# Designing an Antibody Fv Against an RCK C-terminal Domain

The target is an RCK C-terminal domain-containing protein from a Synergistaceae bacterium; the sequence may be one domain of it. RCK domains are best known as regulatory parts of potassium channels and transporters.

Target sequence: MILRYARYPTGSGVLSIIEKIDAEMLEVAIPERSPAVGRTIMSLGLPKGILVALIVRRGEVFVPVGATVLQAGDKVIVFATSDLMPEAVEYLGVN

The binder is an antibody Fv, with a heavy chain (HC) and a light chain (LC), each numbered sequentially from its first residue.

Starting design: VH: QVQLVQSGAEVKKPGSSVKVSCKVSGGSISNVRVNWVRQAPGQGLEWMGRIRLIGGYTNYAQKFQGRVTITADESTSTAYMELSSLRSEDTAVYYCARNLFNKGFDIWGQGTMVTVSS VL: DIQMTQSPSSLSASVGDRVTITCQASQDIRFFLNWYQHKPGKAPNLLISDADTLETGVPSRFSGSGSGTHFTFTISSLQPEDIATYYCQHNLFPGPFTFGQGTKLEIK

Predicted complex (target, then binder):
């Protein structure tokens, strides 16, 4: 897997595309007014096929669990199939 | 500037289906969600479901799950709401309303009267 | 589902009166609360979003406040054109985005 910086100018971007399985990795910044702020990953109700793989918080990277509470300013590394990624972004309260 | 225009009034028999359209014009659809809200005579507003125009992702009120289908055609910027197995209590004005991400429903269609009678 | 309960269900007031309507959510919805005005024969009209933010073009006599589960909508000086039914609604994604039962406002 090769991670690439997204070409988009805002707080999210395509990190990797895995062409054979039509999967994407996306870095998503959690905005302060996101409905996901203050919720556990488990409580978001993410559709099957969407994984919050990593969180970058205050310069540290960690692997979250279902009980992990999202905070404003978190950068979330999301793994999903290309058809699910727009939905994943919405559940994370980004757009 | 931005407008939501709905299809015309319908009279339906019990057990049939109705499909109401909602065309979004006069702006970008990149962040548009279309919501369906109905009001039966003498009743309050009732949210039925919504769709994100780009990508077609839907959420439904549990009450309507299994009877309502919301779809979109990106090329025409049009959302559709189909309600099946109609009953007399489905007689209502059906509105579409847009929201941008995390915002209230700021622009509404004119409403579509659906009358269900035998 | 998050239930929205408005109070009162109806009220009657004179021109110039201060009018207050409350809305209670069955769960914490933070600031994800909207207020609508609905006049017969018209589509609903969004007045306030995010609990306290006036929409563009809405007169300053309308205001909202609250967070969490308790919210208040106020008309500081009632005008004849404010006869309507008023609805609160939460929009905490992913929904359902339920409305309150409505408050019918009449002028004495």
């Amino acid at each position: 897997m090769i991670l690439r910086y997204a070409r988009y100018p805002t707080g999210s971007g395509v990190l990797s595309i895995i062409e054979k399985i039509d999967a994407e990795m996306l870095e998503v910044a959690i905005p302060e007014r996101s409905p996901a702020v203050g919720r556990t990953i488990m409580s978001l109700g993410l559709p099957k096929g969407i994984l919050v793989a990593l969180i970058v918080r205050r310069g540290e990277v960690f692997v979250p669990v279902g009980a992990t509470v999202l905070q404003a300013g978190d950068k979330v590394i999301v793994f999903a199939t290309s058809d699910l990624m727009p939905e994943a972004v919405e559940y994370l309260g980004v757009n | 500037q931005v407008q939501l225009v709905q299809s015309g009034a319908e009279v339906k028999k019990p057990g049939s289906s109705v499909k109401v359209s909602c065309k979004v014009s006069g702006g970008s659809i990149s962040n548009v969600r279309v919501n369906w809200v109905r009001q039966a005579p003498g009743q309050g507003l009732e949210w039925m479901g919504r769709i994100r125009l780009i990508g077609g992702y839907t959420n439904y009120a549990q009450k309507f799950q299994g009877r309502v289908t919301i779809t979109a055609d990106e090329s025409t910027s049009t959302a559709y709401m189909e309600l099946s197995s109609l009953r007399s209590e489905d007689t209502a004005v059906y509105y579409c309303a847009r929201n941008l991400f995390n915002k209230g429903f700021d622009i509404w269609g004119q409403g579509t009267m659906v009358t269900v009678s035998s | 589902d998050i239930q929205m309960t408005q109070s009162p269900s109806s009220l009657s007031a004179s021109v110039g009166d201060r009018v207050t309507i409350t809305c209670q959510a069955s769960q914490d919805i933070r600031f994800f609360l909207n207020w609508y005005q609905h006049k017969p024969g018209k589509a609903p009209n969004l007045l306030i979003s995010d609990a306290d933010t006036l929409e563009t073009g809405v007169p300053s006599r309308f205001s909202g406040s609250g967070s969490g589960t308790h919210f208040t909508f106020t008309i500081s000086s009632l005008q004849p054109e404010d006869i309507a039914t008023y609805y609160c609604q939460h929009n905490l994604f992913p929904g359902p985005f339920t409305f309150g039962q409505g408050t019918k406002l009449e002028i004495k």

The site combines helical residues, including target Asp83, Pro86, Glu87, Glu90 and Tyr91, with loop residues such as target Arg33, Pro35 and Asn95. It therefore offers acidic, basic and nonpolar patches. In the starting model, HC Arg33 and HC Arg50 form salt bridges with target Glu90, while LC Asp50 pairs with target Arg33. LC Phe32 and LC Leu92 rest against target Pro35.

All structures and outcomes here are computed, with each predicted complex judged at its binding interface; nothing was measured, and whether any design really binds is unknown. Each trial changed the best design so far.

## Trial 1: HC Y57V/LC F31Y

This pair of mutations was predicted to impair binding by a large margin, so the best design so far stayed as it was. HC Tyr57, in CDR-H2, had used its side chain to hydrogen-bond the backbone of target Asp83 while touching target Pro86 and Glu87. LC Phe31, in CDR-L1, lay against target Arg33. Neither replacement was placed reliably. Valine lacks tyrosine's ring and hydroxyl, which may have contributed, but the two mutations can't be separated.

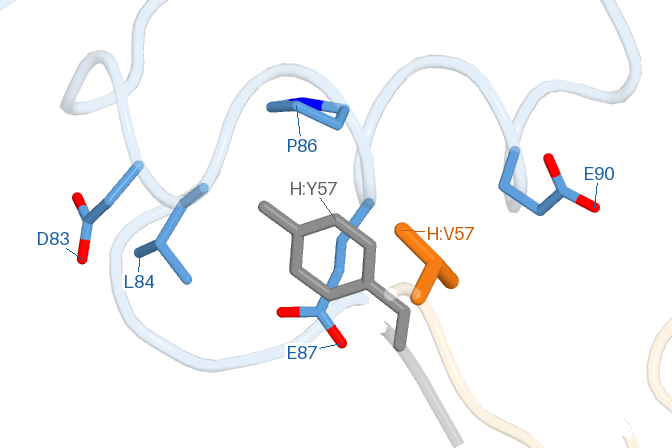
Close-up of HC Y57V near target Asp83, Pro86 and Glu87, with the old side chain in gray, the new one in orange and the target's residues in blue. These views use one predicted model apiece and draw its polar contacts as dashes; the text counts only contacts that most of the models share.

## Trial 2: HC Y57D/F101Y

The double mutant scored below the best design so far, which was kept. HC Tyr57 bridged target Asp83, Pro86 and Glu87; HC Phe101, in CDR-H3, touched target Glu90, Gly93, Val94 and Asn95. The model gave no dependable position for either new side chain. Aspartate's negative charge is probably a poor match for a surface containing Glu87 and Glu90, though the tyrosine at position 101 may also have mattered.

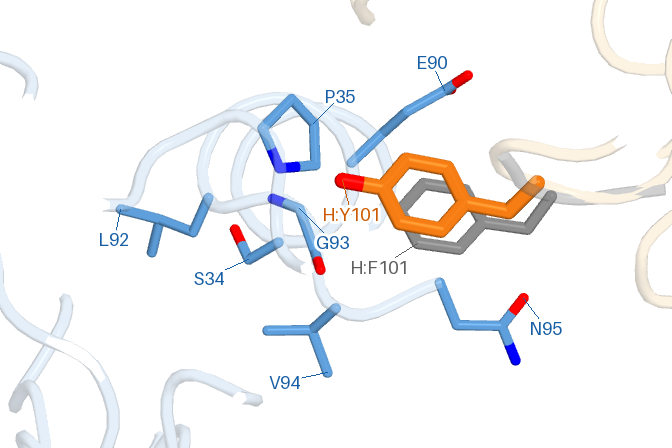
Close-up of HC F101Y near target Glu90, Gly93, Val94 and Asn95, with the variant laid onto the earlier design's pose.

## Trial 3: HC R33F/F101Q

Predicted binding was far weaker with these mutations, and neither was carried forward. HC Arg33, in CDR-H1, had formed a salt bridge with target Glu90 and a side-chain hydrogen bond to the backbone of target Asn95. HC Phe101 supplied nonpolar contact nearby. Neither new side chain could be placed with confidence. Phenylalanine cannot replace arginine's positive charge, a likely part of the loss, but glutamine's share is unknown.

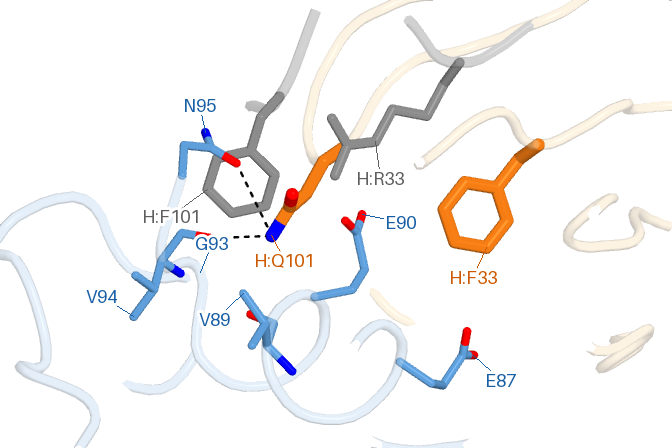
Close-up of HC R33F and F101Q near target Glu90, Gly93, Val94 and Asn95.

## Trial 4: HC Y57N/N102Q

This combination was inferior by the score, leaving the best design so far unchanged. HC Tyr57 again gave up its contacts with target Asp83, Pro86 and Glu87, while HC Asn102, in CDR-H3, gave up its contact with target Pro35. Both replacements lacked a reliable modelled position. Asparagine is smaller than tyrosine and has no aromatic ring, so it may cover less of the surface; the effect of the longer glutamine can't be isolated.

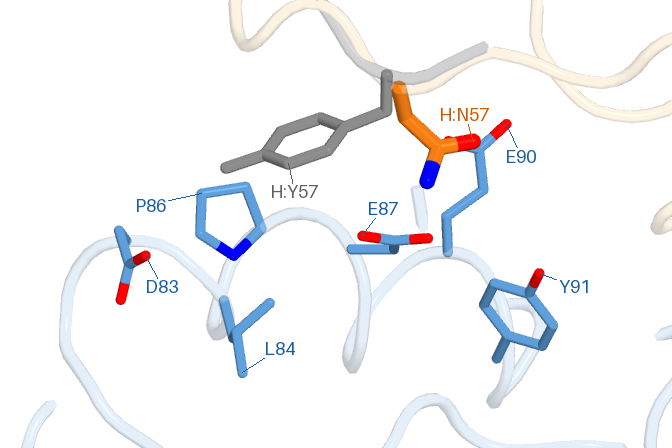
Close-up of HC Y57N near target Asp83, Pro86 and Glu87, with the variant laid onto the earlier design's pose.

## Trial 5: HC F101K/LC P96F

Together, these mutations were predicted to improve binding by a large margin, and both were carried forward. HC Lys101 kept contact only with target Asn95, while LC Phe96, in CDR-L3, made slight contact with target Tyr91, where LC Pro96 had no steady contact. LC Phe93 lost its contacts with target Arg39, Glu90 and Tyr91.

The larger gain appeared elsewhere. HC Arg52, in CDR-H2, now formed a salt bridge with target Glu87, hydrogen-bonded the backbone of target Asp83 and touched target Pro86. That added charge pairing may help explain the result, but neither mutation can claim it alone.

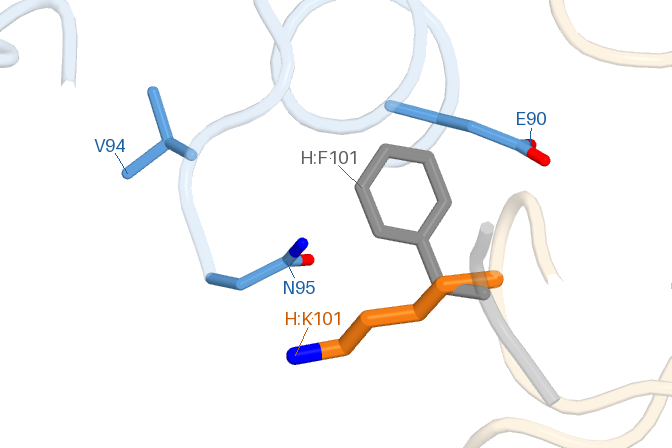
Close-up of HC F101K near target Glu90, Val94 and Asn95, with the old binder laid onto the new pose.

## Trial 6: HC N99S/LC F93I

The new pair scored above the best design so far, and both mutations were kept. HC position 99, in CDR-H3, had no steady target contact before or after. At LC position 93, in CDR-L3, contact with target Arg39 thinned when phenylalanine became isoleucine.

Elsewhere, HC Arg33 gained a salt bridge with target Glu87 and HC Asn102 gained contact with target Glu90, but HC Arg50 lost its salt bridge with Glu87. These mixed changes don't clearly explain the improvement.

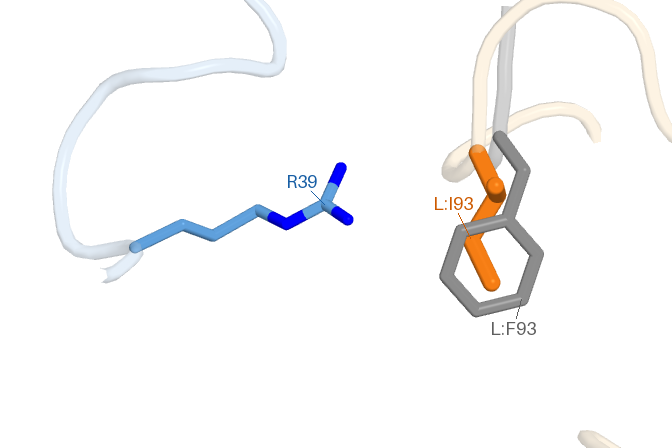
Close-up of LC F93I near target Arg39.

## Trial 7: HC R33H/LC R30Q

This double mutant was predicted to bind far worse, so both arginines stayed. HC Arg33 had paired with target Glu87 and Glu90, while the side chain of LC Arg30, in CDR-L1, hydrogen-bonded the backbones of target Ser34 and Val37. Neither replacement had a trustworthy modelled position. Histidine is less reliably charged than arginine, and glutamine is neutral; either difference could have contributed.

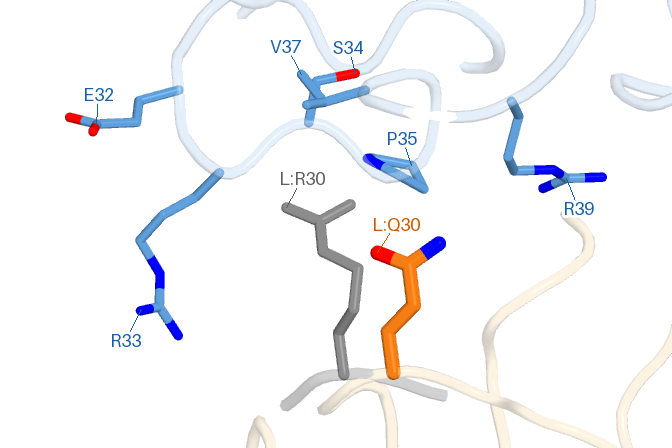
Close-up of LC R30Q near target Ser34 and Val37.

## Trial 8: HC R52I

On its own, this mutation made predicted binding far weaker, and HC Arg52 was retained. The arginine had combined a salt bridge with target Glu87, a side-chain hydrogen bond to the backbone of target Asp83 and contact with target Pro86. Isoleucine's position was uncertain. It is nonpolar, so it could offer neither the charge nor the hydrogen bond, a likely reason for the drop.

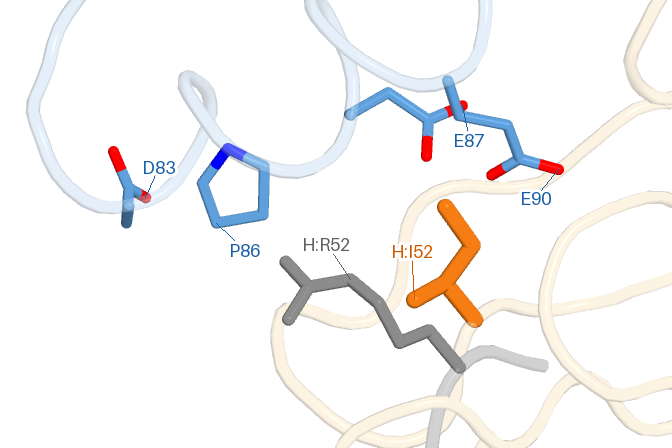
Close-up of HC R52I near target Asp83, Pro86 and Glu87.

## Trial 9: HC Y57K/N59V

By the score, this pair was far inferior to the best design so far, which remained in place. HC Tyr57 now touched target Pro47, Leu84 and Glu87, and HC Asn59, also in CDR-H2, hydrogen-bonded target Tyr91. Neither substitute was positioned with confidence. Lysine brings a positive charge but no aromatic ring, and valine's side chain cannot hydrogen-bond; both may have hurt.

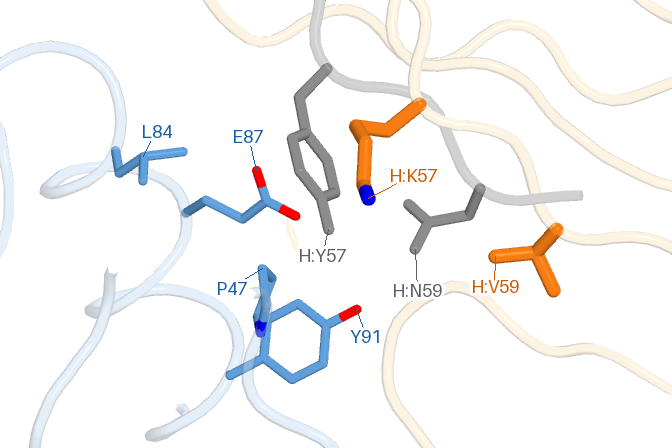
Close-up of HC Y57K and N59V near target Pro47, Leu84, Glu87 and Tyr91.

## Trial 10: HC R33Y

This single mutation was predicted to impair binding, and HC Arg33 was kept. The tyrosine was placed clearly: it hydrogen-bonded target Glu87 and touched both Glu87 and Glu90, but the arginine's two salt bridges were gone. HC Arg52 also lost its links to target Asp83 and Glu87, while LC Leu92 gained contact with target Pro35. A neutral side chain probably answers these two acids less well than a charged one.

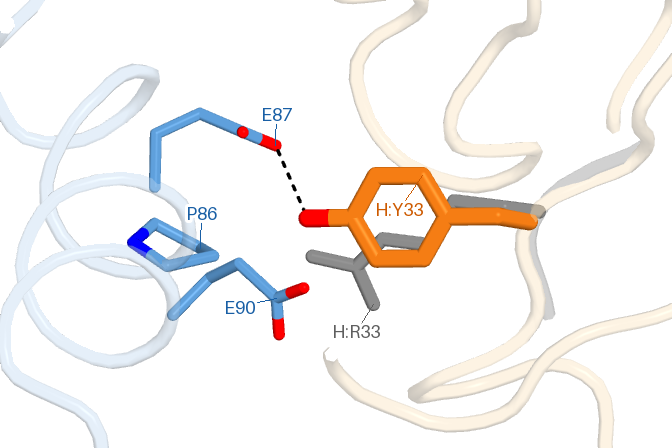
Close-up of HC R33Y near target Glu87 and Glu90.

## Trial 11: HC R52F

Predicted binding fell sharply with phenylalanine here, so the mutation was dropped. HC Arg52 had again connected target Asp83, Pro86 and Glu87. The new side chain had no dependable placement. Phenylalanine might suit a proline, but it cannot form a salt bridge with Glu87, which may be why its bulk and aromaticity did not compensate.

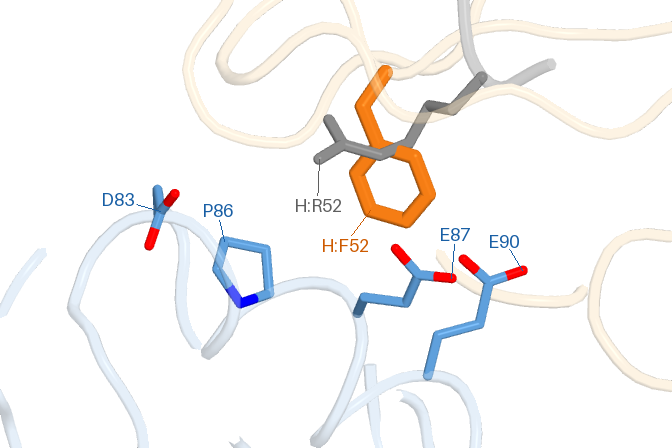
Close-up of HC R52F near target Asp83, Pro86 and Glu87.

## Trial 12: HC N102V

The valine variant scored far below the best design so far, and HC Asn102 stayed. The asparagine had touched target Glu90 and hydrogen-bonded it through its own backbone; the valine instead touched target Asn95. HC Arg50 gained a salt bridge with target Glu87, but HC Asn59 lost its hydrogen bond to target Tyr91. Valine's nonpolar side chain may fit this polar spot poorly, although the contacts alone don't account for so large a drop.

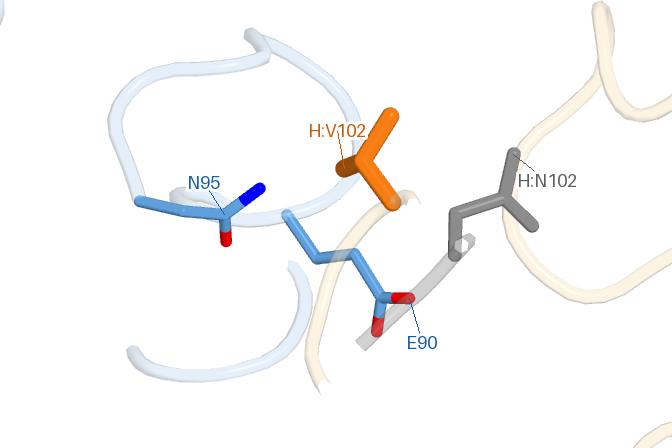
Close-up of HC N102V near target Glu90 and Asn95.

## Trial 13: HC K101P

This mutation was predicted to improve binding and was carried forward. HC Lys101 had touched target Glu90; HC Pro101 touched both Glu90 and Asn95. Next to it, the side chain of HC Asn102 now hydrogen-bonded the backbone of Glu90 and also bonded to Asn95, replacing its earlier backbone hydrogen bond and contact with Glu90. LC Leu92 gained contact with target Pro35. Proline is more rigid than lysine, which may have helped settle this loop.

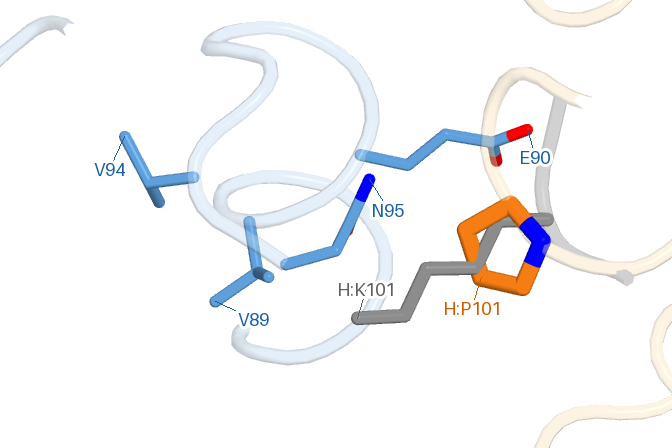
Close-up of HC K101P near target Glu90 and Asn95.

## Trial 14: LC R30Y

Tyrosine at this position was predicted to bind far worse, so LC Arg30 remained. The arginine's side chain had hydrogen-bonded the backbones of target Glu32, Ser34 and Val37. The tyrosine had no reliable modelled position. With fewer hydrogen-bonding groups than arginine, it probably could not serve all three partners.

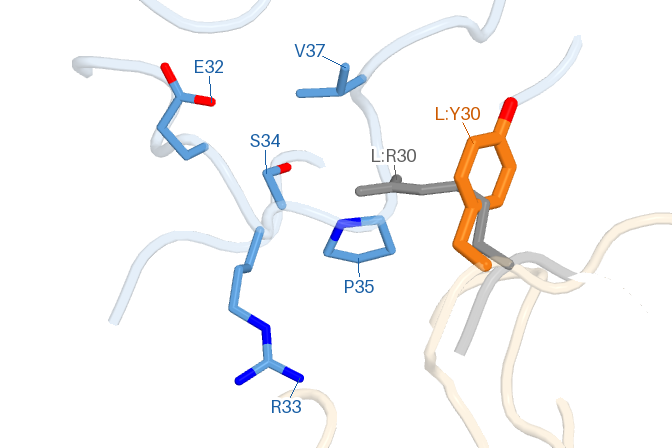
Close-up of LC R30Y near target Glu32, Ser34 and Val37.

## Trial 15: HC R50Q

Glutamine here left the design far inferior by the score, and HC Arg50 was retained. That CDR-H2 arginine had formed salt bridges with both target Glu87 and Glu90. Glutamine, whose placement was uncertain, is polar but uncharged, so losing the charge pairing is the likeliest reason for the decline.

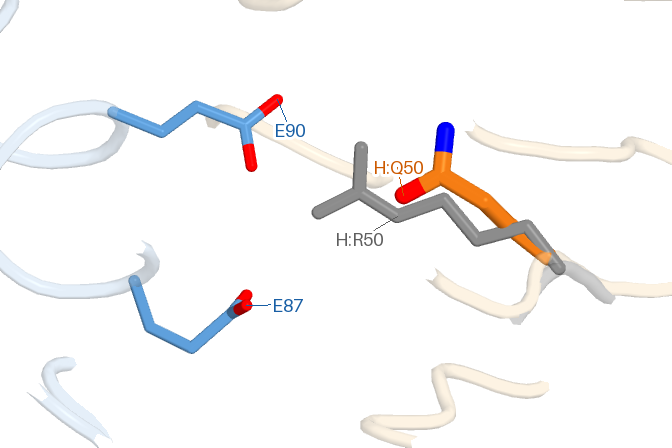
Close-up of HC R50Q near target Glu87 and Glu90, with the variant laid onto the earlier design's pose.

## Trial 16: HC R52G/N102A

These two mutations were predicted to weaken binding greatly, and neither was kept. HC Arg52 had linked target Asp83, Pro86 and Glu87; HC Asn102 had hydrogen-bonded target Asn95 and the backbone of Glu90. Neither small replacement was placed reliably. Glycine and alanine lack the polar groups of the side chains they replaced, a plausible cause, though their separate effects are unknown.

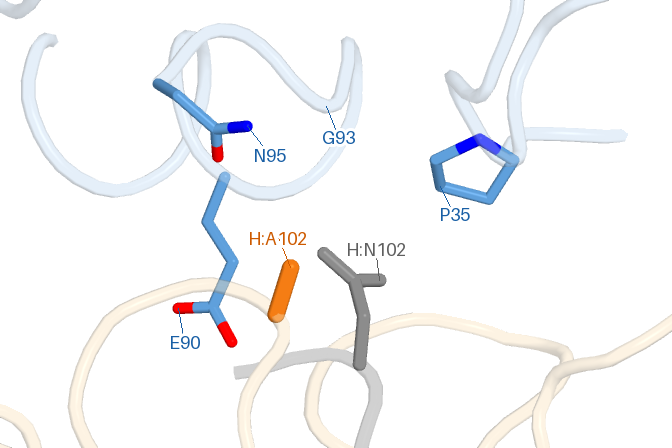
Close-up of HC N102A near target Glu90 and Asn95.

## The overall best design

The best design overall came from Trial 13. It carries HC N99S/F101P and LC F93I/P96F relative to the start, and its predicted binding is far stronger.

Final design: VH: QVQLVQSGAEVKKPGSSVKVSCKVSGGSISNVRVNWVRQAPGQGLEWMGRIRLIGGYTNYAQKFQGRVTITADESTSTAYMELSSLRSEDTAVYYCARSLPNKGFDIWGQGTMVTVSS VL: DIQMTQSPSSLSASVGDRVTITCQASQDIRFFLNWYQHKPGKAPNLLISDADTLETGVPSRFSGSGSGTHFTFTISSLQPEDIATYYCQHNLIPGFFTFGQGTKLEIK

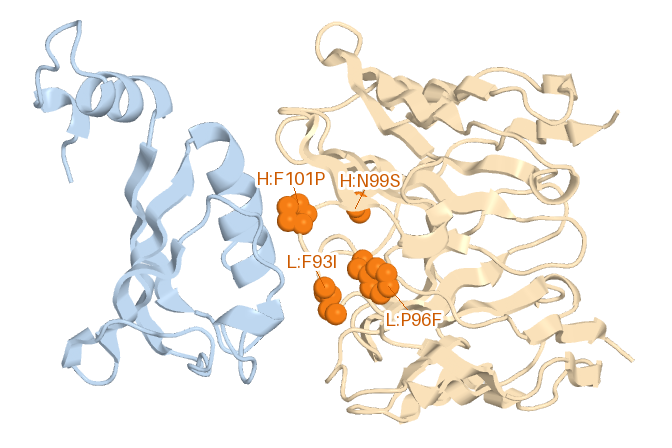
The whole final complex, with the target in pale blue, the binder in pale orange and the side chains that differ from the start as orange spheres.

## What this target wants from a binder

The predictions favor positive charge facing target Glu87 and Glu90. HC Arg33, Arg50 and Arg52 carry this part of the interface, and single mutations to neutral side chains lowered the score at all three. Arg52 also reaches the backbone of target Asp83. On the light chain, Arg30 is favored for its hydrogen bonds to the target's backbone.

HC position 57 appears to want tyrosine: valine, aspartate, asparagine and lysine all accompanied losses, though always alongside another mutation. HC position 102 favors asparagine; valine alone scored far lower, while glutamine and alanine were tested only in losing pairs. At HC position 101, proline was predicted to be better than lysine in a direct comparison.

LC Phe32 and Leu92 offer nonpolar contact to target Pro35, and LC Asp50 pairs with target Arg33, but these positions were never varied. The benefits of HC Ser99, LC Ile93 and LC Phe96 remain tied to the pairs in which they arrived. Above all, the predictions advise against giving up the arginines that face the acidic helix, even for side chains that can still touch it.